The target is UbiT, a ubiquinone anaerobic biosynthesis accessory factor from Pseudidiomarina: MVIPKVVEQLPAVTKACLRYTPDALIAASMSAAMNQILRHELRRGEFAFLQHRWVRVQVTDLDFSFYVSVAADEARPRLQVSVREQAADVTMRGEMPSLLLMISNKVDPDTLFFRRKLLIAGDTELGLQIKNLLDTIELKERLPGFLYRLSDQVAEQILTQQSLTGVN

The starting binder is a 120-residue nanobody, numbered sequentially along its chain: QVQLQESGGGLVQPGGSLRLSCAASGLTGDVYSMSWYRQAPGKERELVATTDSFDGSTQYADSVKGRFTISRDNAKNTVSLQMNSLKPEDTAVYYCNLLLFEGGSLKIYWGQGTQVTVSS

Co-folded model of the target and the binder:
């Protein structure tokens, strides 16, 4: 069971942690996590459309952006993550709770775009490809059972706080 | 049914100008963005210019910046691309792209394409 007050404070705590963490450590940690979680899609070549393309994820309540691309190693594709400001082909923009909901199984991601909780700017074909690929990923199969249950409870609390319950 | 009708392509000499137009009809939802893409023979399709519905901001590929201008007429659901100072490298099929919020979903639509050829 997650405590509602803890979920409400997640953006503030995360922002503070990012402020005091070196950029290189943030990028390395995110890269390691994303490559592990998305390893099946990477090995199947489902991220090939990102080669030589950059996606900016702009997390507005954290005042933080990170950039994602795919390395050109054809035998073993890997996600590249940067946190230094750079040009991007597409930006996916929203607050941390909304972005967490996008990767959850709790809500249809298109509802978040309809309600302006998330925005795509730039190369919208690329943005839609990313959204549709992420929509096919089920965290239940990617996380240890207890981490999945925690993430599920956090997403459920976010839905309740945003009055999005029953949206799917 | 959503339809995208492109026009304005053709043959032009280097340094010339063309204006492409794309009219969207049959819309069943709100336009999220309208864009122009192009595909040269043997190359992948690339974004040329886009405008969004939120603040009207525009973005351009580096190769066309300063030469091409995207504009949109919301009343007619039409997007135009003014192409000035055309180069042989701009030769491609140009596609209109529409991202539409329809029936609770984001849907993408493509035009049939219009050929632009820049040659002496």
């Amino acid at each position: 069971m997650v405590i509602p007050k803890v979920v409400e404070q997640l953006p503030a705590v995360t922002k503070a942690c990012l402020r005091y963490t070196p950029d290189a450590l943030i990028a390395a940690s995110m890269s390691a996590a994303m490559n592990q979680i998305l390893r099946h899609e990477l090995r199947r070549g489902e991220f090939a459309f990102l080669q030589h393309r950059w996606v900016r994820v702009q997390v507005t309540d954290l005042d933080f952006s990170f950039y994602v691309s795919v390395a050109a190693d054809e035998a073993r594709p890997r996600l590249q993550v940067s946190v230094r400001e750079q040009a991007a082909d597409v930006t996916m923009r929203g607050e941390m709770p909304s972005l967490l909901l996008m990767i959850s199984n709790k809500v249809d991601p298109d509802t978040l775009f309809f309600r302006r909780k998330l925005l795509i700017a730039g190369d919208t074909e690329l943005g839609l490809q990313i959204k549709n690929l992420l929509d096919t990923i089920e965290l239940k199969e990617r996380l240890p059972g207890f981490l999945y249950r925690l993430s599920d409870q956090v997403a459920e609390q976010i839905l309740t706080q945003q009055s999005l319950t029953g949206v799917n | 049914q959503v339809q995208l009708q492109e026009s304005g392509g053709g043959l032009v000499q280097p340094g010339g100008s063309l204006r492409l137009s794309c009219a969207a009809s049959g819309l069943t939802g709100d336009v999220y963005s309208m864009s122009w893409y192009r595909q040269a023979p043997g190359k992948e399709r690339e974004l040329v210019a886009t405008t969004d519905s939120f603040d009207g901001s525009t973005q351009y590929a580096d190769s066309v910046k300063g030469r091409f201008t995207i504009s949109r007429d919301n009343a007619k659901n039409t997007v135009s691309l003014q192409m000035n100072s055309l180069k042989p490298e701009d030769t491609a099929v140009y596609y209109c792209n529409l991202l539409l919020f329809e029936g609770g979903s984001l849907k993408i639509y493509w035009g049939q394409g219009t050929q632009v050829t820049v040659s002496s």

The site on UbiT includes a helical stretch carrying D110, F113 and F114, a strand from L119 to A121, and a loop through G122 and D123 into a helix bearing T124, E125 and L128. The nanobody meets the phenylalanines with CDR3, the strand with CDR2, and D123 and E125 largely with its framework.

All structures and binding changes here are computed, and none is measured in the lab. Each variant is compared with the baseline, the best design up to that point.

## Position 105

Problem: What does S to K at position 105, in CDR3, do?

Solution: The substitution is predicted to be beneficial. Serine only grazes the target's D110, whereas lysine forms salt bridges with both D108 and D110. A long, positively charged side chain seems well matched to this acidic pair. The binder's L106 also gains contact with the target's K131. This variant becomes the baseline.

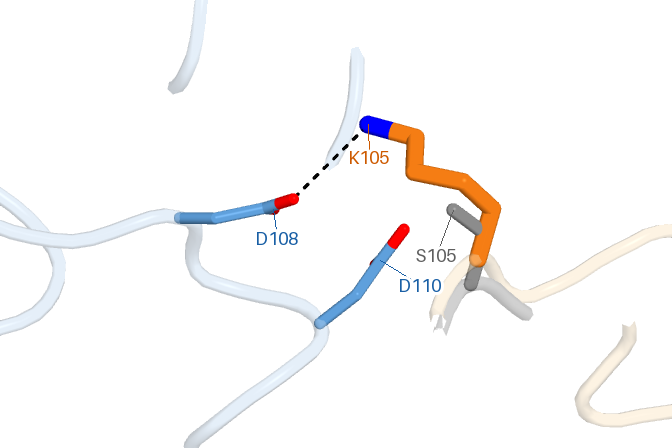
S to K at position 105 beside the target's D108 and D110, with the old side chain in gray, the new one in orange and target residues in blue. The close-ups each come from a single predicted structure, whose polar contacts are dashed; the description keeps to bonds found in a majority of the models.

## Tryptophan at 101

Problem: How does F to W at position 101, also in CDR3, fare?

Solution: It is predicted to be deleterious. Phenylalanine rests against the target's F113 and F114, and tryptophan keeps both contacts while adding D110. The contacts alone do not explain the setback, though the larger ring may fit less comfortably. F101 stays.

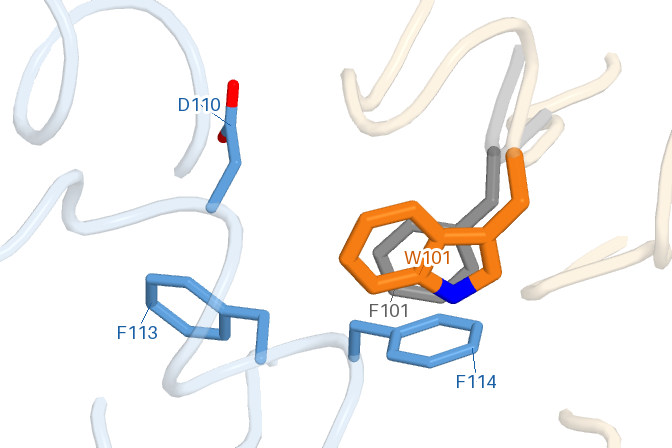
F to W at position 101, with the target's D110, F113 and F114.

## Positions 31 and 101

Problem: What happens with V to D at position 31, in CDR1, together with F to M at position 101?

Solution: The pair is predicted to be strongly deleterious. In the baseline, the binder's V31 has no consistent contact with the target, while F101 lies against F113 and F114. The variant cannot be placed reliably on UbiT, so there are no new contacts to interpret, and this result cannot separate the two substitutions. Neither is kept.

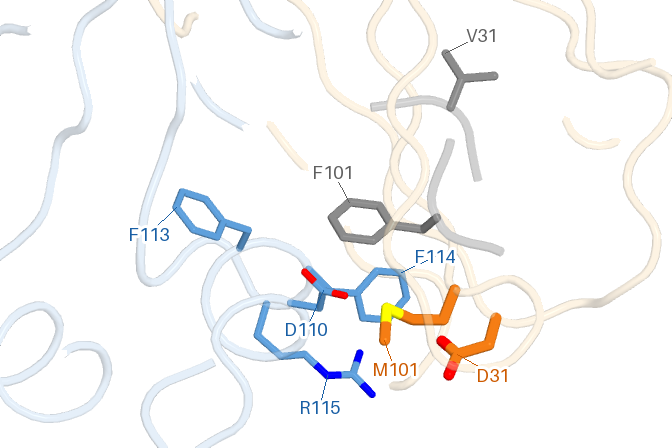
F to M at position 101 and V to D at position 31, with the target's D110, F113, F114 and R115.

## Threonine at 101

Problem: What is the effect of F to T at position 101?

Solution: The prediction is deleterious. Threonine still touches the target's F114 but no longer reaches F113, and the binder's K105 loses its salt bridge to D110. A short, partly polar side chain probably covers too little of the aromatic patch. The baseline is unchanged.

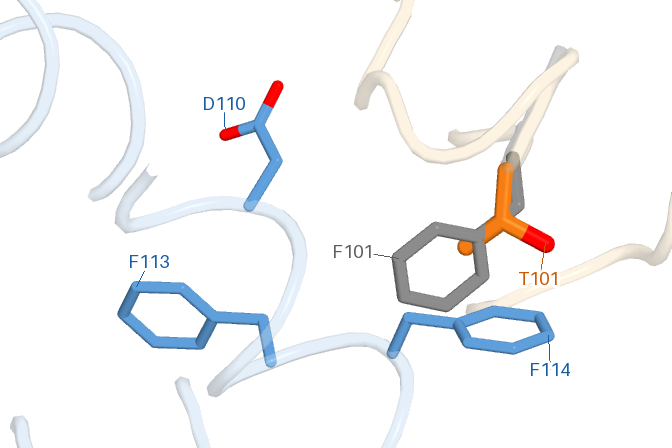
F to T at position 101, near the target's D110, F113 and F114.

## Positions 59 and 108

Problem: What comes of pairing Q to N at position 59, in CDR2, with I to L at position 108, in CDR3?

Solution: Together they are predicted to be beneficial. The binder's Q59 lies against the target's A121 and hydrogen-bonds to the backbone of G122, while the shorter N59 simply sits against G122. Leucine at 108 touches the same target residues as isoleucine, E125 and L128, and the binder's L47 loses contact with G122.

These contacts offer no clear reason for the gain, and neither substitution can take the credit alone. Both enter the baseline.

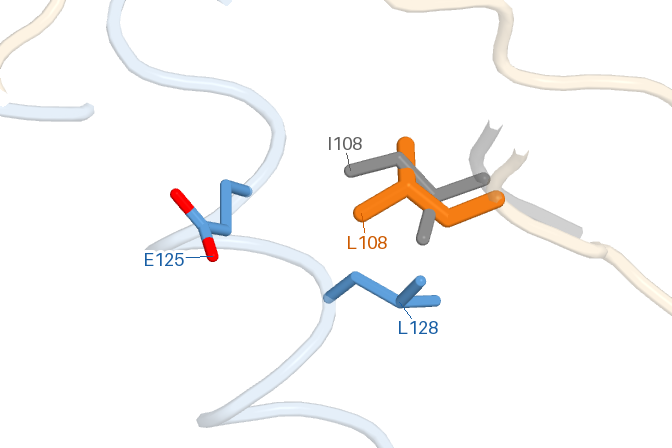
I to L at position 108, with the target's E125 and L128.

## Position 50

Problem: Does T to A at position 50, in CDR2, matter?

Solution: This change is predicted to be neutral. Threonine sits against the target's G122, and the smaller alanine hardly reaches it, which suggests that this contact contributes little. The baseline keeps T50.

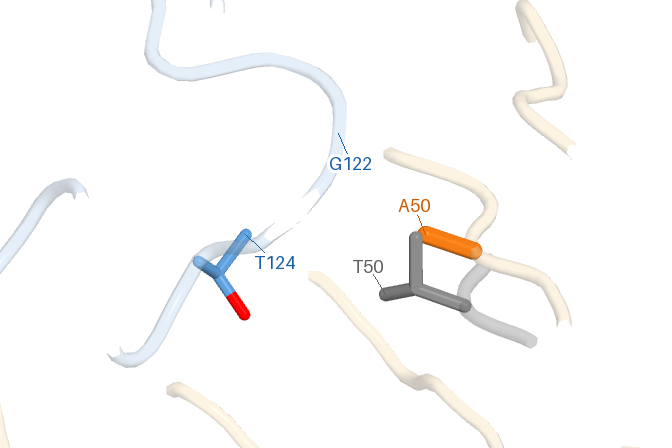
T to A at position 50, near the target's G122 and T124.

## Position 106

Problem: How does CDR3 respond to L to P at position 106?

Solution: The predicted effect is neutral. Leucine contacts the target's D110, F113, L128 and K131, and its backbone hydrogen-bonds to D110. Proline, which has no backbone NH to donate, loses that bond along with the K131 contact. Meanwhile the binder's Y32 and L99 both gain contact with F113, which may compensate. L106 remains.

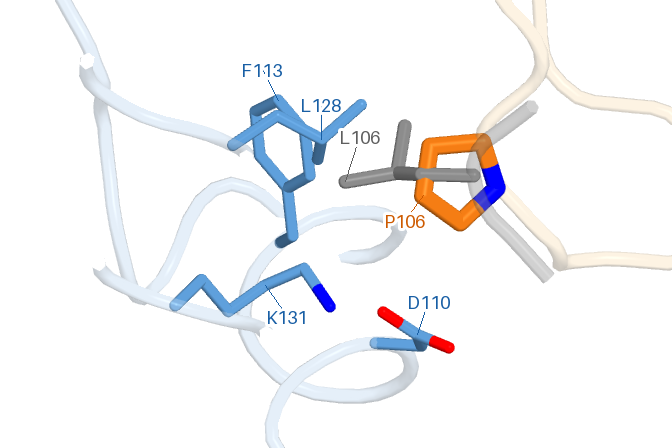
L to P at position 106, among the target's D110, F113, L128 and K131.

## Methionine at 101

Problem: What does F to M at position 101 do by itself?

Solution: Alone, it is predicted to be neutral. Methionine preserves the contacts with the target's F113 and F114 and adds D110, while the binder's Y32 gains F113. A flexible hydrophobic chain can apparently stand in for the ring.

This points to aspartate at 31, or the combination, as the trouble in the earlier pair, although the baseline has changed since then. F101 is retained.

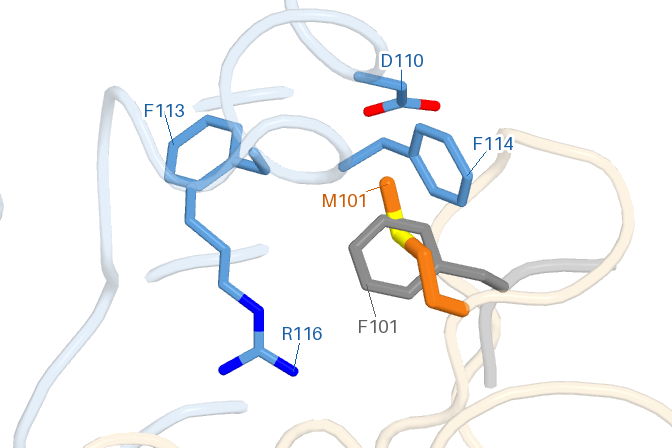
F to M at position 101, with the target's D110, F113, F114 and R116.

## Asparagine at 101

Problem: What about F to N at position 101?

Solution: Asparagine is predicted to be deleterious and is not kept. Like threonine, it holds on to the target's F114 but loses F113. Taken together, the variants suggest that this position needs a hydrophobic side chain long enough to reach both rings, yet less bulky than tryptophan.

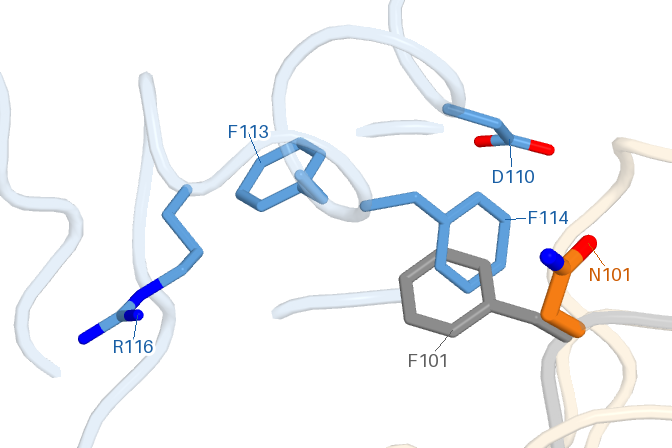
F to N at position 101, with the target's D110, F113, F114 and R116.

## Positions 104 and 106

Problem: What follows from G to P at position 104 plus L to V at position 106, both in CDR3?

Solution: The combination is predicted to be deleterious. Glycine at 104 brushes the target's D108 and D110, and proline is just as marginal against D110 and T111. Valine at 106 keeps the backbone hydrogen bond and contact with D110, but gives up F113, L128 and K131.

The lost hydrophobic contact is a plausible cause, but so is a loop stiffened by proline at 104. Both substitutions are dropped.

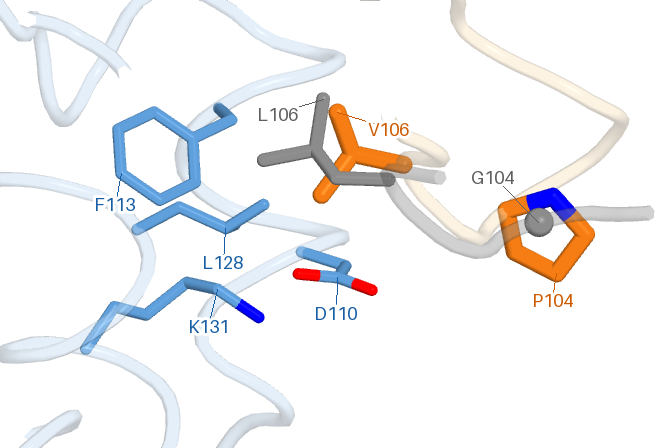
L to V at position 106 and G to P at position 104, with the target's D110, F113, L128 and K131.

## Tryptophan at 108

Problem: How does L to W at position 108 play out?

Solution: A deleterious effect is predicted. Leucine lies against the target's E125 and L128, whereas tryptophan trades E125 for Q129. That shift along the helix suggests the large ring does not fit where leucine sits. The binder keeps L108.

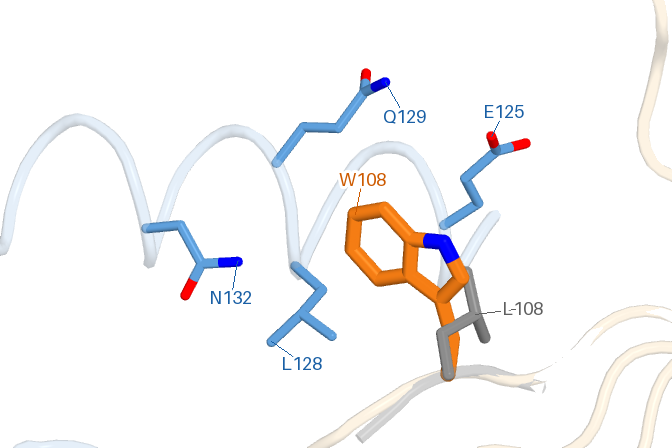
L to W at position 108, beside the target's E125, L128, Q129 and N132.

## Position 59

Problem: Does N to T at position 59 change anything?

Solution: The swap is predicted to be neutral. Both side chains sit against the target's G122, so either small polar residue seems adequate beside this loop. N59 stays in the baseline.

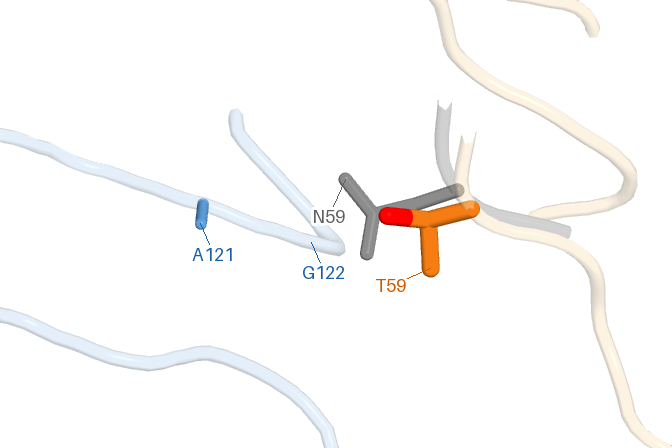
N to T at position 59, near the target's A121 and G122.

## Positions 33 and 106

Problem: What results from S to I at position 33, in CDR1, combined with L to Y at position 106?

Solution: The net prediction is neutral. Isoleucine rests on the target's T124, which serine only skims in this baseline. Tyrosine keeps the backbone hydrogen bond and the contacts with D110 and F113, but exchanges L128 and K131 for F114.

Elsewhere, the binder's L47 gains the target's G122 and L99 gains T124, while F54 loses L119 and F101 trades F113 for D110. Gains and losses may cancel, and neither substitution is carried forward.

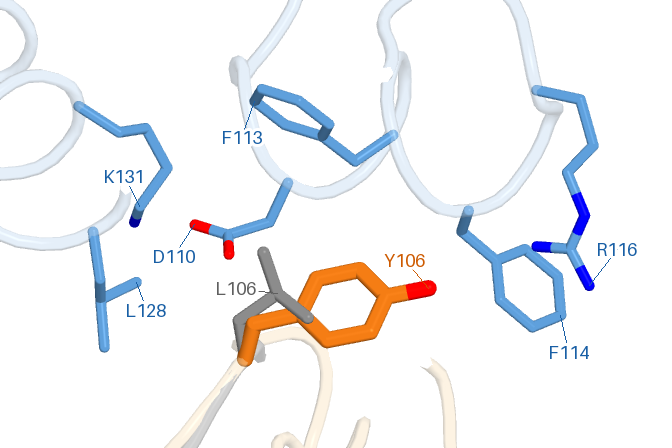
L to Y at position 106, with the target's D110, F113, F114, R116, L128 and K131.

## Position 104

Problem: What does G to N at position 104 bring?

Solution: It is predicted to be neutral. Where glycine barely reaches the target's D108 and D110, asparagine hydrogen-bonds to T111 and touches F114. An exposed hydrogen bond competes with water, which may be why the added contacts yield no clear gain. G104 is retained.

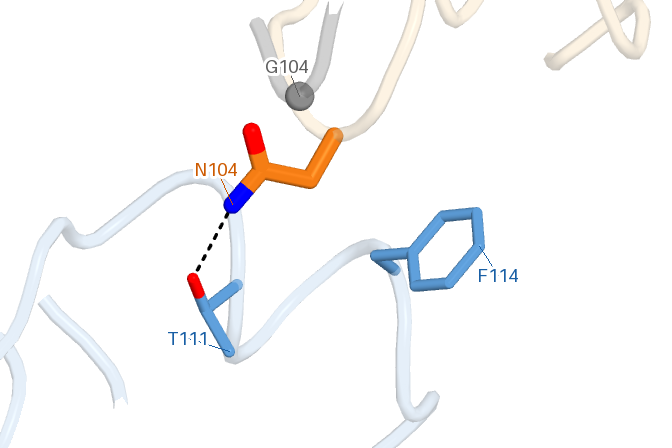
G to N at position 104, with the target's T111 and F114.

## Threonine at 108

Problem: How does L to T at position 108 compare with the baseline?

Solution: The outcome is predicted to be neutral. Threonine keeps the target's L128 but loses E125, and the salt bridge from the binder's R45 to E125 disappears too. Since this is tolerated, tryptophan's problem here is more likely its bulk than the missing E125 contact. Leucine stays.

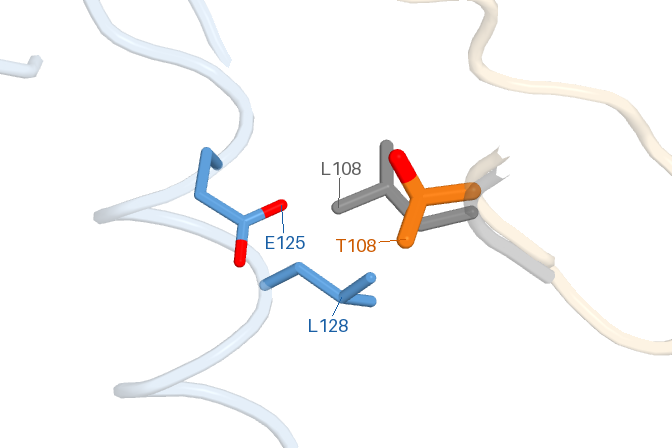
L to T at position 108, beside the target's E125 and L128.

## Positions 32 and 104

Problem: What happens when Y to F at position 32, in CDR1, accompanies G to N at position 104?

Solution: This pair is predicted to be neutral. Tyrosine hydrogen-bonds to the backbone of the target's I120, while phenylalanine, lacking the hydroxyl, lies against I120 and F113 instead. Asparagine at 104 makes only glancing contact this time, with D110, T111 and F114, and the binder's L47 regains G122. Nonpolar contact may offset the lost bond. The baseline stands.

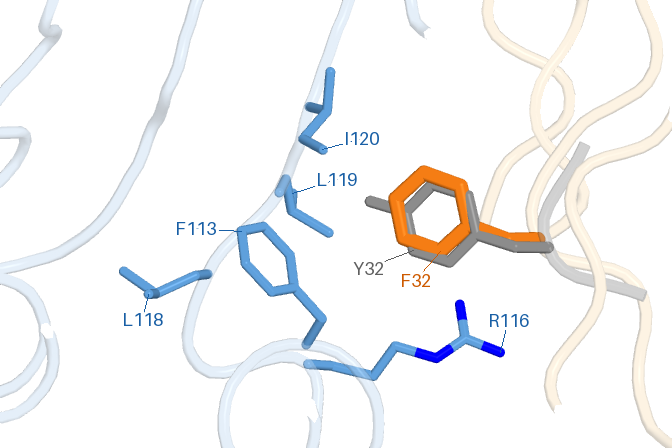
Y to F at position 32, with the target's F113, R116, L118, L119 and I120.

## Leucine at 52

Problem: What is the effect of D to L at position 52, in CDR2?

Solution: Leucine is predicted to be beneficial. Aspartate makes no lasting contact with the target, whereas leucine settles against L119 and A121 on the strand. The likely reason is that a hydrophobic side chain covers these nonpolar residues, where a charged one has nothing to pair with. This variant becomes the baseline.

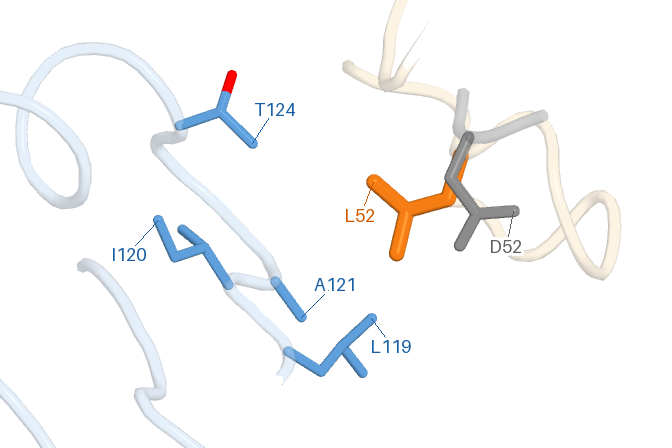
D to L at position 52, with the target's L119, I120, A121 and T124.

## Tryptophan at 52

Problem: How does L to W at position 52 fare?

Solution: The substitution is predicted to be strongly deleterious. Tryptophan keeps the target's A121, adds I120, G122 and T124, and hydrogen-bonds to the I120 backbone, but it loses L119. Despite these extra contacts, the ring may be too large to sit against the strand without disturbing the surrounding fit. L52 stays.

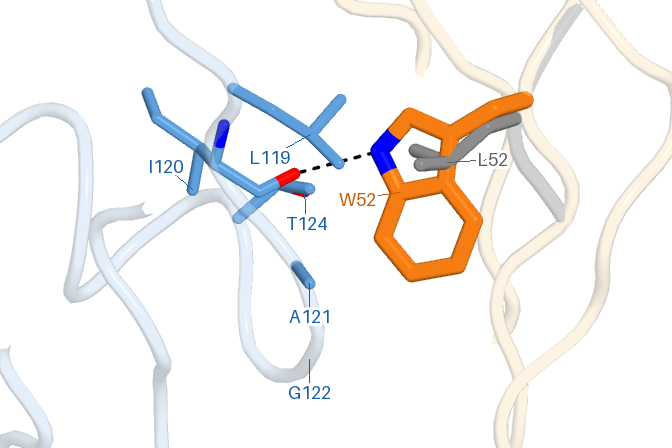
L to W at position 52, with the target's L119, I120, A121, G122 and T124.

## What UbiT wants from a binder

The best design carries D to L at position 52, Q to N at position 59, S to K at position 105 and I to L at position 108. Its modelled interface is confident, and it is predicted to bind far better than the starting nanobody.

Its sequence is: QVQLQESGGGLVQPGGSLRLSCAASGLTGDVYSMSWYRQAPGKERELVATTLSFDGSTNYADSVKGRFTISRDNAKNTVSLQMNSLKPEDTAVYYCNLLLFEGGKLKLYWGQGTQVTVSS

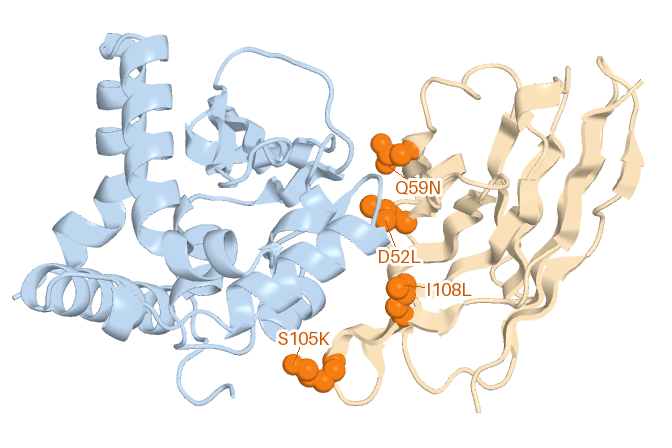
The whole final complex, with the target in pale blue, the binder in pale orange and side chains that differ from the start as orange spheres.

The predictions favor lysine at binder position 105, facing the target's D108 and D110, and leucine at 52, covering L119 and A121. At 101 they favor phenylalanine or methionine, spanning F113 and F114. Leucine at 106 links the two target helices, though proline is tolerated. Position 108 accepts leucine or threonine against L128, and 59 accepts asparagine or threonine beside G122.

Around these, the model retains the binder's Y37, L47, R45 and W110 against the target's D123 and E125, with F54 on R116 and L119, and hydrogen bonds from Y32 and S33 to I120 and T124.

The predictions argue against tryptophan at 52, 101 or 108 and short polar residues at 101. They also disfavor aspartate at 31 with methionine at 101, and proline at 104 with valine at 106. Overall, they favor side chains matched to each patch in charge, hydrophobicity and size over those that merely touch more of the target.